# Substitutions in a nanobody designed against a DUF86 domain-containing protein

The target was a DUF86 domain-containing protein from Actinomycetes.

Target sequence: MTDDARVSRVLDDVKQFARTAERIVGRGREAFVDPDDDIVRRAGRSVIIDVSAAVDRLPDDFRARFPDVPWRDIRDTRNYVAHQYDGVRDDLIWSTLTSHLPALVRRLCDS

Starting nanobody, numbered sequentially along the chain: EVQLVESGGGVVQPGGSLRLSCVASRIPWLPPEMAWYRQTPGNQRDWLATIEIDGPTEYADSVKGRFTVSRDNAKNTVYLQMNSLRPEDTALYYCRDITSDYWGQGTLVTVSS

In silico complex, binder last:
């Protein structure tokens, strides 16, 4: 029961983050990679950090039910995007927002 | 745990071309730094090419100008385009996730004279 409530809350948070990601990518790729305006990229980075932190709160036995989900990569992505190197990582963040995050939501949430 | 699966090997005449693919068995969020190696019987694996997370590439002198490594992160796939193949390119070709030190099973390329 306590684990079920925690899982439900985390999955609701992840779904909300995925909706935010849809709005971010909806601004278009050109806005995302704009060298003079980094607001959209920073928003995208924040969503990824939030998703990674959220899934860390899932119980171990819940994550074990989904061995096909790359849990370690999801955690490591937070560290990667938090260490701000340069704009070369923008393609990686874009692919995470447009492909990986929607796939994660579908796998965990059926929505 | 990631499995890497190479494909695209085969038999080709000298001067011919092949494109190898390396696909991860699951979709990683953080694409790793990847490399291609080759091995002939009784020898160590020789490094051929590296492609970094963000796209920069490096090549061994023996293949520079003939081989091109590329990646499609949306498909979790790394490619090795091999042109102007020579009999000495005959080998078992491996991809490697350098970050995690995972290796594929290899795909055989035979260049027959």
């Amino acid at each position: 029961m306590t684990d079920d409530a925690r899982v439900s809350r985390v999955l609701d948070d992840v779904k909300q983050f995925a909706r935010t990601a849809e709005r971010i990518v909806g601004r278009g790729r050109e806005a995302f990679v704009d060298p003079d305006d980094d607001i959209v990229r920073r928003a995208g980075r924040s969503v990824i950090i939030d998703v990674s932190a959220a899934v860390d709160r899932l119980p171990d036995d819940f994550r074990a039910r989904f061995p096909d989900v790359p849990w370690r990569d999801i955690r490591d992505t937070r560290n990667y995007v938090a260490h701000q190197y340069d704009g070369v990582r923008d393609d990686l963040i874009w692919s995470t927002l447009t492909s990986h995050l929607p796939a994660l939501v579908r796998r965990l949430c059926d929505s | 745990e990631v499995q890497l699966v190479e494909s695209g090997g085969g038999v080709v005449q000298p001067g011919g071309s092949l494109r190898l693919s390396c696909v991860a068995s699951r979709i990683p969020w953080l694409p790793p730094e990847m490399a291609w190696y080759r091995q002939t019987p009784g020898n160590q694996r020789d490094w051929l090419a590296t492609i970094e997370i963000d796209g920069p590439t490096e090549y061994a002198d023996s293949v520079k100008g003939r081989f091109t490594v590329s990646r499609d992160n949306a498909k979790n796939t790394v490619y090795l385009q091999m042109n102007s193949l020579r009999p000495e390119d005959t080998a078992l070709y491996y991809c490697r996730d350098i970050t995690s030190d995972y290796w594929g099973q290899g795909t055989l390329v035979t260049v027959s004279s």

All structures and outcomes below were predicted by computation, and none was measured experimentally.

## 1. Nanobody Leu30 and Asp54

The predicted effect of p.Leu30Tyr/p.Asp54Asn on binding was detrimental, and the starting design remained the baseline. Leu30 in CDR1 had rested against target Asp76, Tyr80 and Leu92, while Asp54 in CDR2 had hydrogen-bonded to target Tyr80 and touched Val88. The variant could not be placed reliably, leaving the cause unresolved.

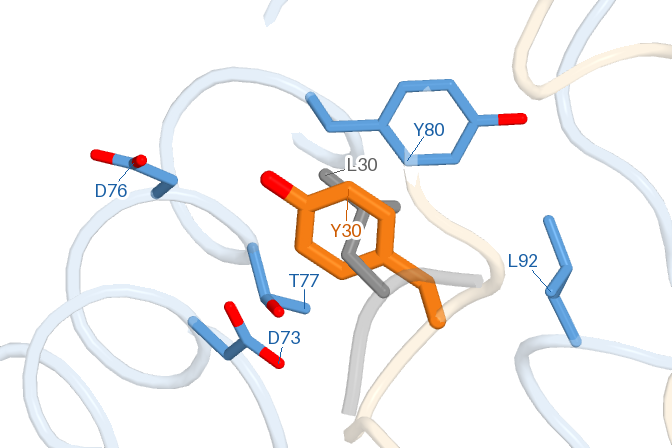
Substitution p.Leu30Tyr near target Asp76, Tyr80 and Leu92, with the old side chain gray, the new one orange and target residues blue. In every panel, a dashed line is a polar contact in that particular model; the text counts only contacts that most of the models share.

## 2. Nanobody Ile27 and Pro32

Following p.Ile27His/p.Pro32Leu in CDR1, the modelled complex was far more stable, and this variant became the baseline. Pro32 had made no steady contact, whereas Leu32 lay against target Asp73, Asp76, Thr77 and Tyr80 and formed a backbone hydrogen bond to Asp73. Leucine offers a longer side chain and a backbone NH that proline lacks, which may have helped, although neither substitution was tested alone.

The pose also shifted. Position 27 moved from target His100 to Pro70, nanobody Trp29 gained a hydrogen bond to target Thr77, and nanobody Leu30 left target Asp76 and Tyr80.

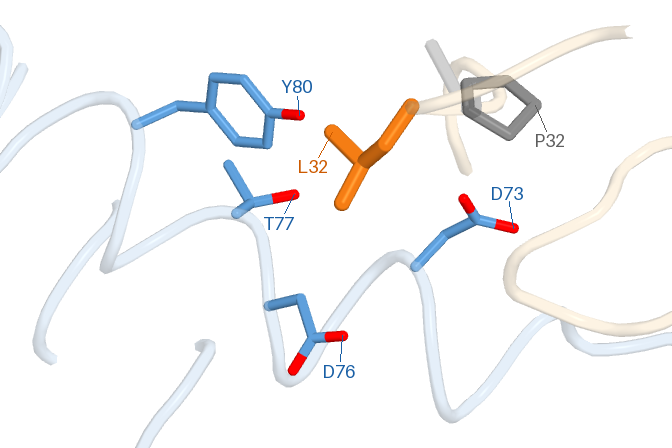
Substitution p.Pro32Leu near target Asp73, Asp76, Thr77 and Tyr80, with the designs superposed.

## 3. Nanobody Glu52 and Ser100

As a result of p.Glu52Ala/p.Ser100Asn, much predicted affinity was lost, and the baseline was kept. Glu52 in CDR2 had only grazed target Tyr80, but Ser100 in CDR3 had touched target Pro70 and hydrogen-bonded to Asp73, including its backbone. No dependable pose emerged; asparagine may have been too large to replace the hydroxyl.

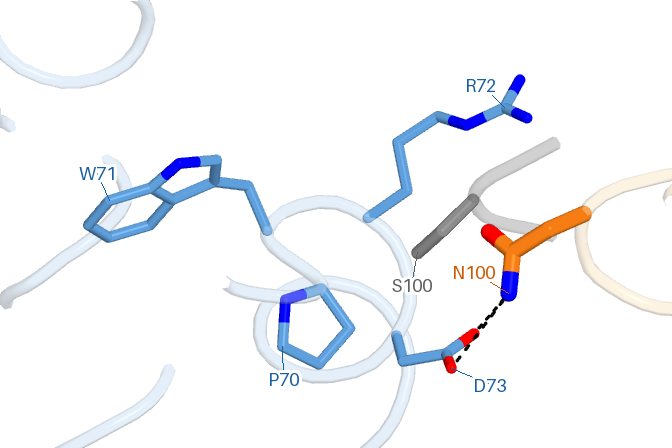
Substitution p.Ser100Asn near target Pro70, Arg72 and Asp73.

## 4. Nanobody Asp54 and Ser100

The computed effect of p.Asp54Tyr/p.Ser100Asp on binding was strongly detrimental, so neither was retained. The nanobody adopted a different pose, with position 54 moving from target Tyr80 to Asp68, Val69, Pro70, Ala103 and Arg107. Position 100 exchanged its hydrogen bonds to target Asp73 for one to Ser95, possibly because the two aspartates repelled each other.

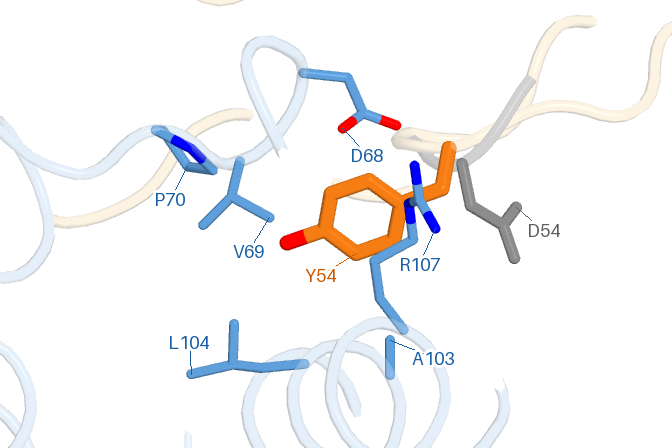
Substitution p.Asp54Tyr near target Asp68, Pro70 and Arg107, with the designs superposed.

## 5. Nanobody Leu32 and Asp54

Following p.Leu32Glu/p.Asp54Pro, the predicted complex was much less stable, and the variant was discarded. Its placement was uncertain. Glutamate would bring negative charge to where Leu32 had met target Asp73 and Asp76, while proline could have distorted CDR2 beside target Tyr80.

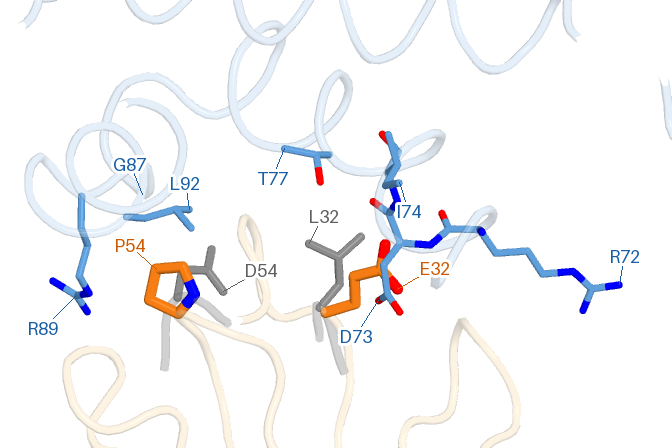
Substitutions p.Leu32Glu/p.Asp54Pro near target Asp73, Thr77 and Arg89, laid onto the baseline pose.

## 6. Nanobody Asp97 and Tyr102

With p.Asp97Tyr/p.Tyr102Leu in CDR3, predicted affinity fell sharply, and the baseline stood. Asp97 had sat near the like-charged target Asp73, while Tyr102 had covered target Pro70 and hydrogen-bonded to the backbone of Pro67, Asp68 and Val69. No reliable pose was found. Losing the tyrosine hydroxyl may have outweighed any relief of repulsion.

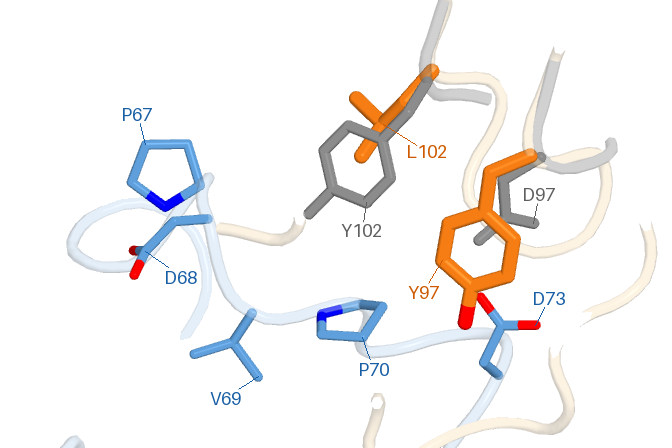
Substitutions p.Asp97Tyr/p.Tyr102Leu near target Pro67, Pro70 and Asp73, laid onto the baseline pose.

## 7. Nanobody Pro28

The effect of p.Pro28Ala on modelled binding was detrimental, so proline was kept. Its ring had pressed against target Pro70 and Ala103, whereas alanine only brushed Pro70 and His100. Nanobody His27 and Trp29 also lost packing against target Pro70 and Thr77, respectively, suggesting that proline helped to shape CDR1. A new backbone hydrogen bond from nanobody Thr99 to target Arg72 did not compensate.

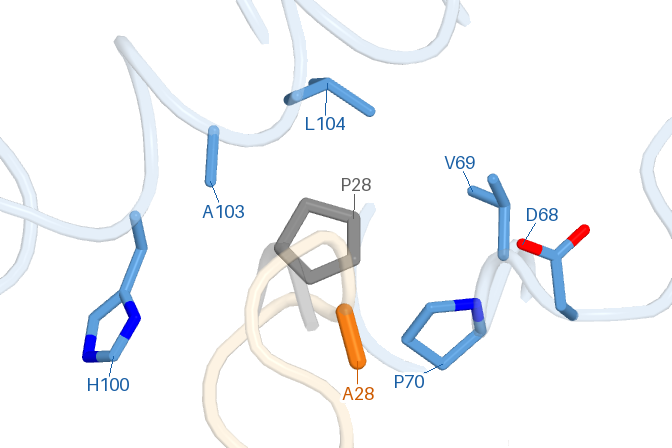
Substitution p.Pro28Ala near target Pro70, His100 and Ala103.

## 8. Nanobody Trp29 and Leu32

Following p.Trp29Tyr/p.Leu32Asn, the computed complex was far less stable, and both were rejected. Trp29 had nestled among target Pro70, Asp73, Ile74, Thr96, His100 and Leu104 and hydrogen-bonded to Thr77. The variant had no well-defined pose, but a smaller ring here and a polar side chain at position 32 probably reduced nonpolar packing.

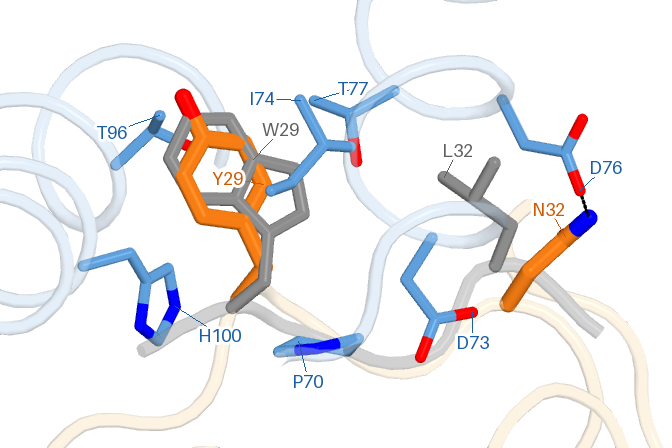
Substitutions p.Trp29Tyr/p.Leu32Asn near target Ile74, Thr77 and His100.

## 9. Nanobody Leu30 and Thr99

As a result of p.Leu30Pro/p.Thr99Ser, predicted affinity dropped steeply, leaving the baseline unchanged. Leu30 had contacted target His100, and Thr99 in CDR3 had contacted target Arg72 and Asp73. The new pose was unreliable. Proline may have strained CDR1, and serine lacked a methyl group available for packing.

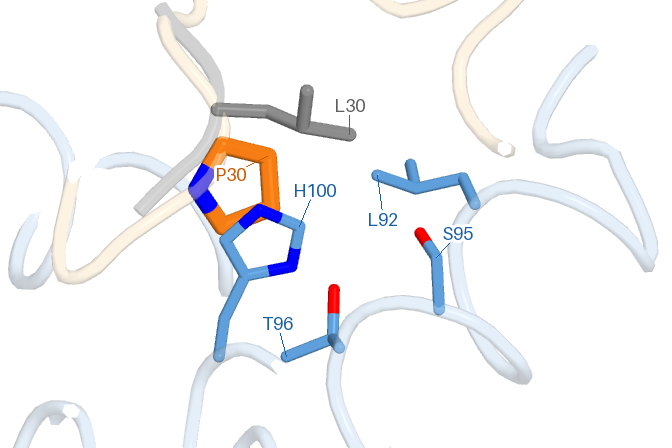
Substitution p.Leu30Pro near target Leu92, Thr96 and His100.

## 10. Nanobody Ile53 and Ser100

The predicted effect of p.Ile53Phe/p.Ser100Asn on binding was highly unfavorable, and neither was adopted. Ile53 in CDR2 had leaned on target Tyr80 and Leu92, where phenylalanine may have been too bulky. However, no pose could be trusted, and Asn100 beside target Asp73 could also have caused the loss.

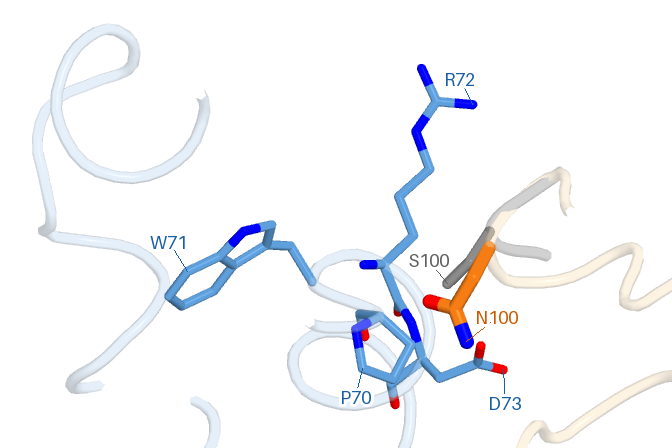
Substitution p.Ser100Asn near target Pro70 and Asp73, laid onto the baseline pose.

## 11. Nanobody Ile53

Following p.Ile53Val, the modelled complex was more stable, and this variant became the baseline. Valine preserved the contacts with target Tyr80 and Leu92, while nanobody Trp29 additionally reached target Leu101. The shorter branched side chain may have let the nanobody settle more closely.

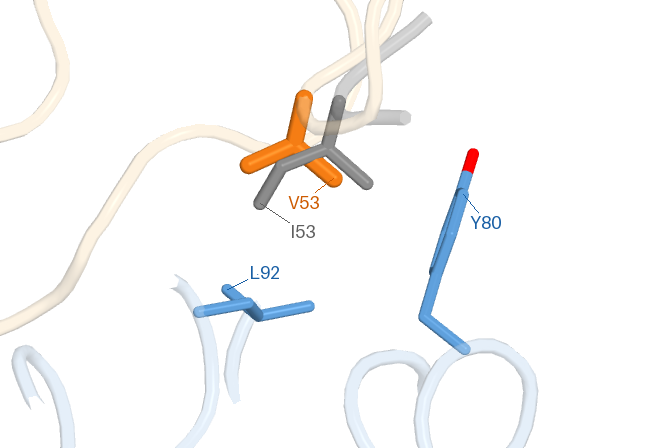
Substitution p.Ile53Val near target Tyr80 and Leu92.

## 12. Nanobody Trp29 and Leu30

As a result of p.Trp29Phe/p.Leu30Phe, predicted affinity was lost, so the baseline was retained. Phe29 touched target Ile74, Thr77 and Thr96, but lacked tryptophan's hydrogen bond to Thr77 and its reach to residues such as Val51, Leu101 and Leu104. Position 30 moved from target His100 to Thr77, Leu92 and Thr96. The pair apparently filled this hydrophobic pocket less well.

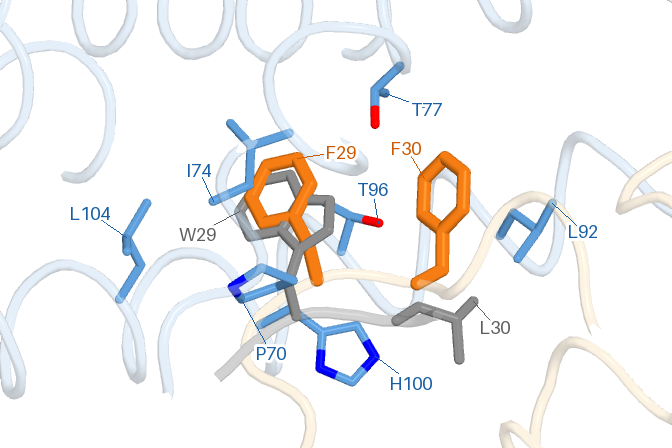
Substitutions p.Trp29Phe/p.Leu30Phe near target Ile74, Thr77 and Thr96.

## 13. Nanobody His27 and Leu30

The computed effect of p.His27Ile/p.Leu30Ile on binding was favorable, and both entered the baseline. Position 27 still met target Pro70 and position 30 still met target His100, so the contacts did not explain the gain. The return to Ile27 suggested that Leu32 had been the more important change in variant 2.

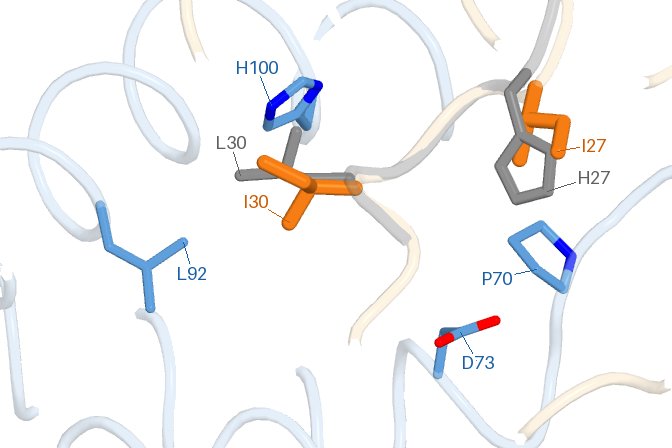
Substitutions p.His27Ile/p.Leu30Ile near target Pro70 and His100.

## 14. Nanobody Pro31

Following p.Pro31Lys, the predicted complex was much less stable, and proline stayed. Pro31 had only skimmed target Asp73, and lysine skimmed Asp73 and Pro70 without forming a salt bridge. Elsewhere, nanobody Pro28 left target Val69, Pro70 and Ala103 for His100, and nanobody Ile27 reached target Arg107. This rearrangement implied that Pro31 mainly held CDR1 in shape.

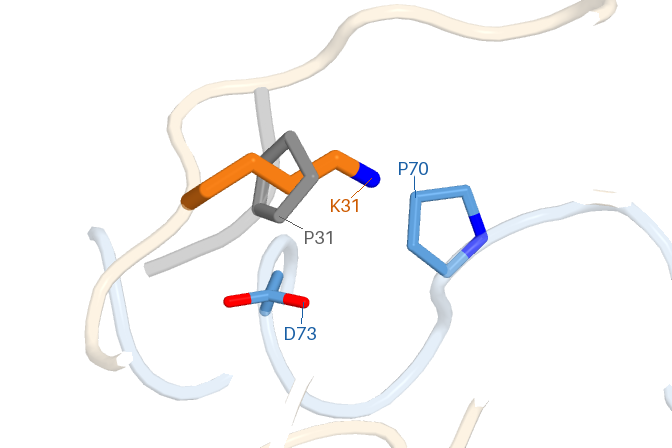
Substitution p.Pro31Lys near target Pro70 and Asp73.

## 15. Nanobody Leu32 and Asp54

With p.Leu32Phe/p.Asp54Leu, a large amount of predicted affinity was lost, and the variant was dropped. Phe32 kept the backbone hydrogen bond to target Asp73 but no longer packed against that residue. Leu54 added contact with target Leu92 but gave up the salt bridge that Asp54 had by then formed with target Arg89. Either loss could have contributed.

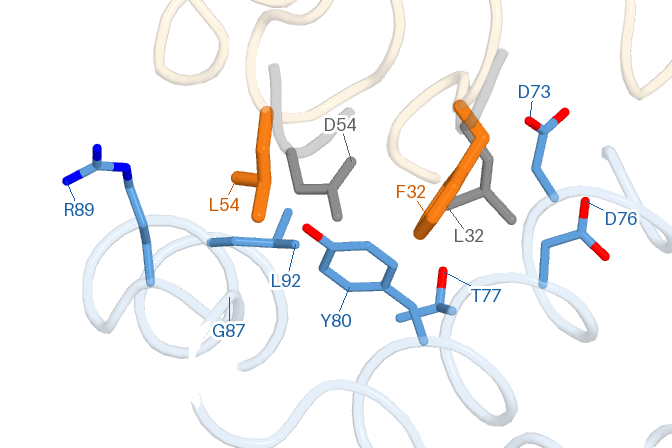
Substitutions p.Leu32Phe/p.Asp54Leu near target Asp73, Tyr80 and Arg89.

## 16. Nanobody Glu33 and Ser100

The effect of p.Glu33Asp/p.Ser100His on modelled binding was severely detrimental, so the baseline held. Glu33 in CDR1 had made only marginal contact with target Asp73 and Tyr80. Although no credible pose resulted, crowding by histidine near target Pro70 and Asp73 seemed likelier, since every variant replacing Ser100 had fared badly.

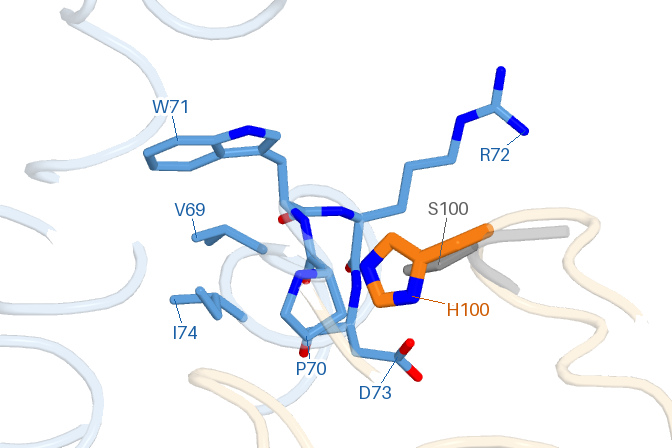
Substitution p.Ser100His near target Pro70 and Asp73, laid onto the baseline pose.

## 17. Nanobody Glu52

Following p.Glu52Ser, the computed complex was about equally stable, and the baseline was not replaced. Glu52 had come to hydrogen-bond to target Tyr80, whereas serine made no lasting contact. Nanobody Glu33 took over the bond, which probably offset the loss.

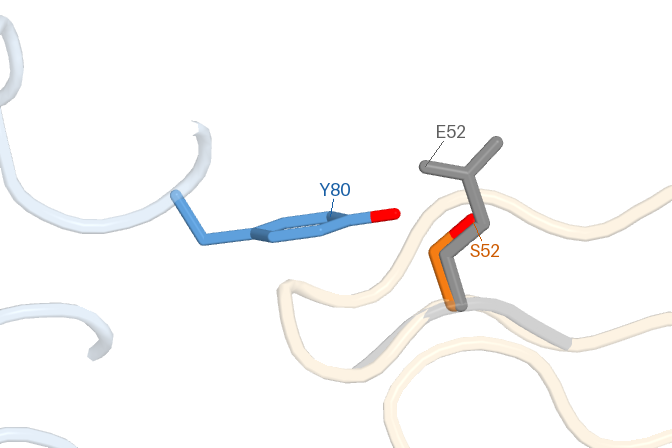
Substitution p.Glu52Ser near target Tyr80.

## 18. Nanobody Trp29 and Leu32

As a result of p.Trp29Thr/p.Leu32His, predicted affinity declined greatly, and both were set aside. The binding geometry was undetermined. Threonine was presumably too small for the pocket around target Ile74 and Leu104, and histidine may have fitted less well than leucine against target Thr77 and Tyr80.

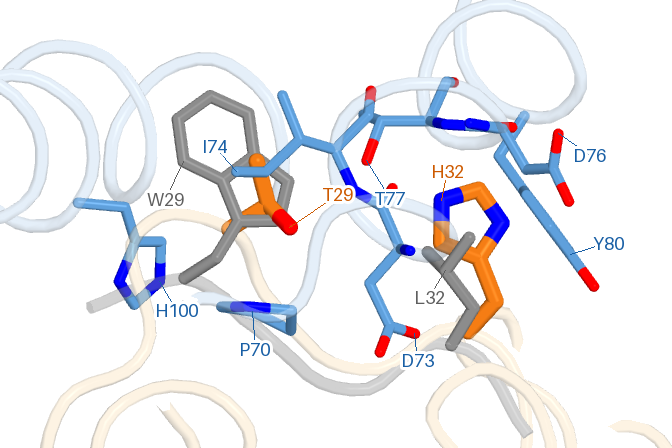
Substitutions p.Trp29Thr/p.Leu32His near target Ile74, Thr77 and Tyr80, laid onto the baseline pose.

## 19. Nanobody Ile30 and Thr99

The predicted effect of p.Ile30Gly/p.Thr99Ser on binding was strongly detrimental, and neither was carried forward. No convincing pose was obtained. Glycine removed the side chain facing target His100 and may have loosened CDR1, but Ser99, beside target Arg72 and Asp73, was shared with variant 9 and could have contributed to both losses.

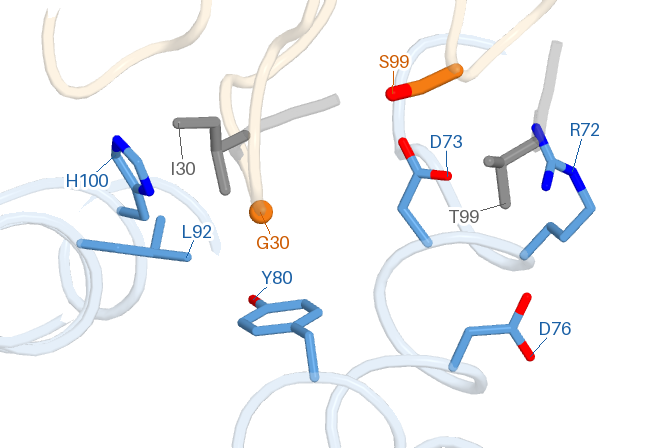
Substitutions p.Ile30Gly/p.Thr99Ser near target Arg72, Asp73 and His100.

## Final design and interface preferences

Variant 13 was the best design, differing from the start by p.Leu30Ile/p.Pro32Leu/p.Ile53Val. Its predicted binding was far better, and its interface was modelled with confidence.

Final sequence: EVQLVESGGGVVQPGGSLRLSCVASRIPWIPLEMAWYRQTPGNQRDWLATIEVDGPTEYADSVKGRFTVSRDNAKNTVYLQMNSLRPEDTALYYCRDITSDYWGQGTLVTVSS

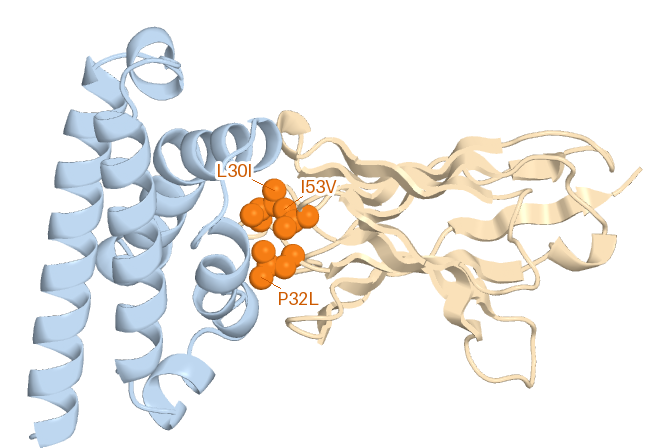
The final complex, with the target pale blue, the nanobody pale orange and side chains differing from the start as orange spheres.

The predictions favored an interface centered on CDR1, with Trp29 filling the pocket around target Val51, Ile74, Leu101 and Leu104 and hydrogen-bonding to Thr77. Nanobody Leu32 supplied aliphatic packing and a backbone hydrogen bond at target Asp73. Single substitutions supported the rigid Pro28 and Pro31, while branched isoleucines at positions 27 and 30 suited target Pro70 and His100.

In CDR2, the models preferred a compact valine at position 53 against target Tyr80 and Leu92, and retained an acidic Asp54 opposite target Arg89; position 52 tolerated serine. In CDR3, they favored Thr99 and the small hydroxyl of Ser100 at target Asp73, with Tyr102 bonding to the backbone of target Pro67 to Val69, although this evidence came from paired substitutions.

The predictions argued against replacing the CDR1 prolines at positions 28 and 31 and, less directly, against shrinking Trp29, enlarging Ser100, placing polar or aromatic side chains at position 32, or adding negative charge near target Asp73 and Asp76.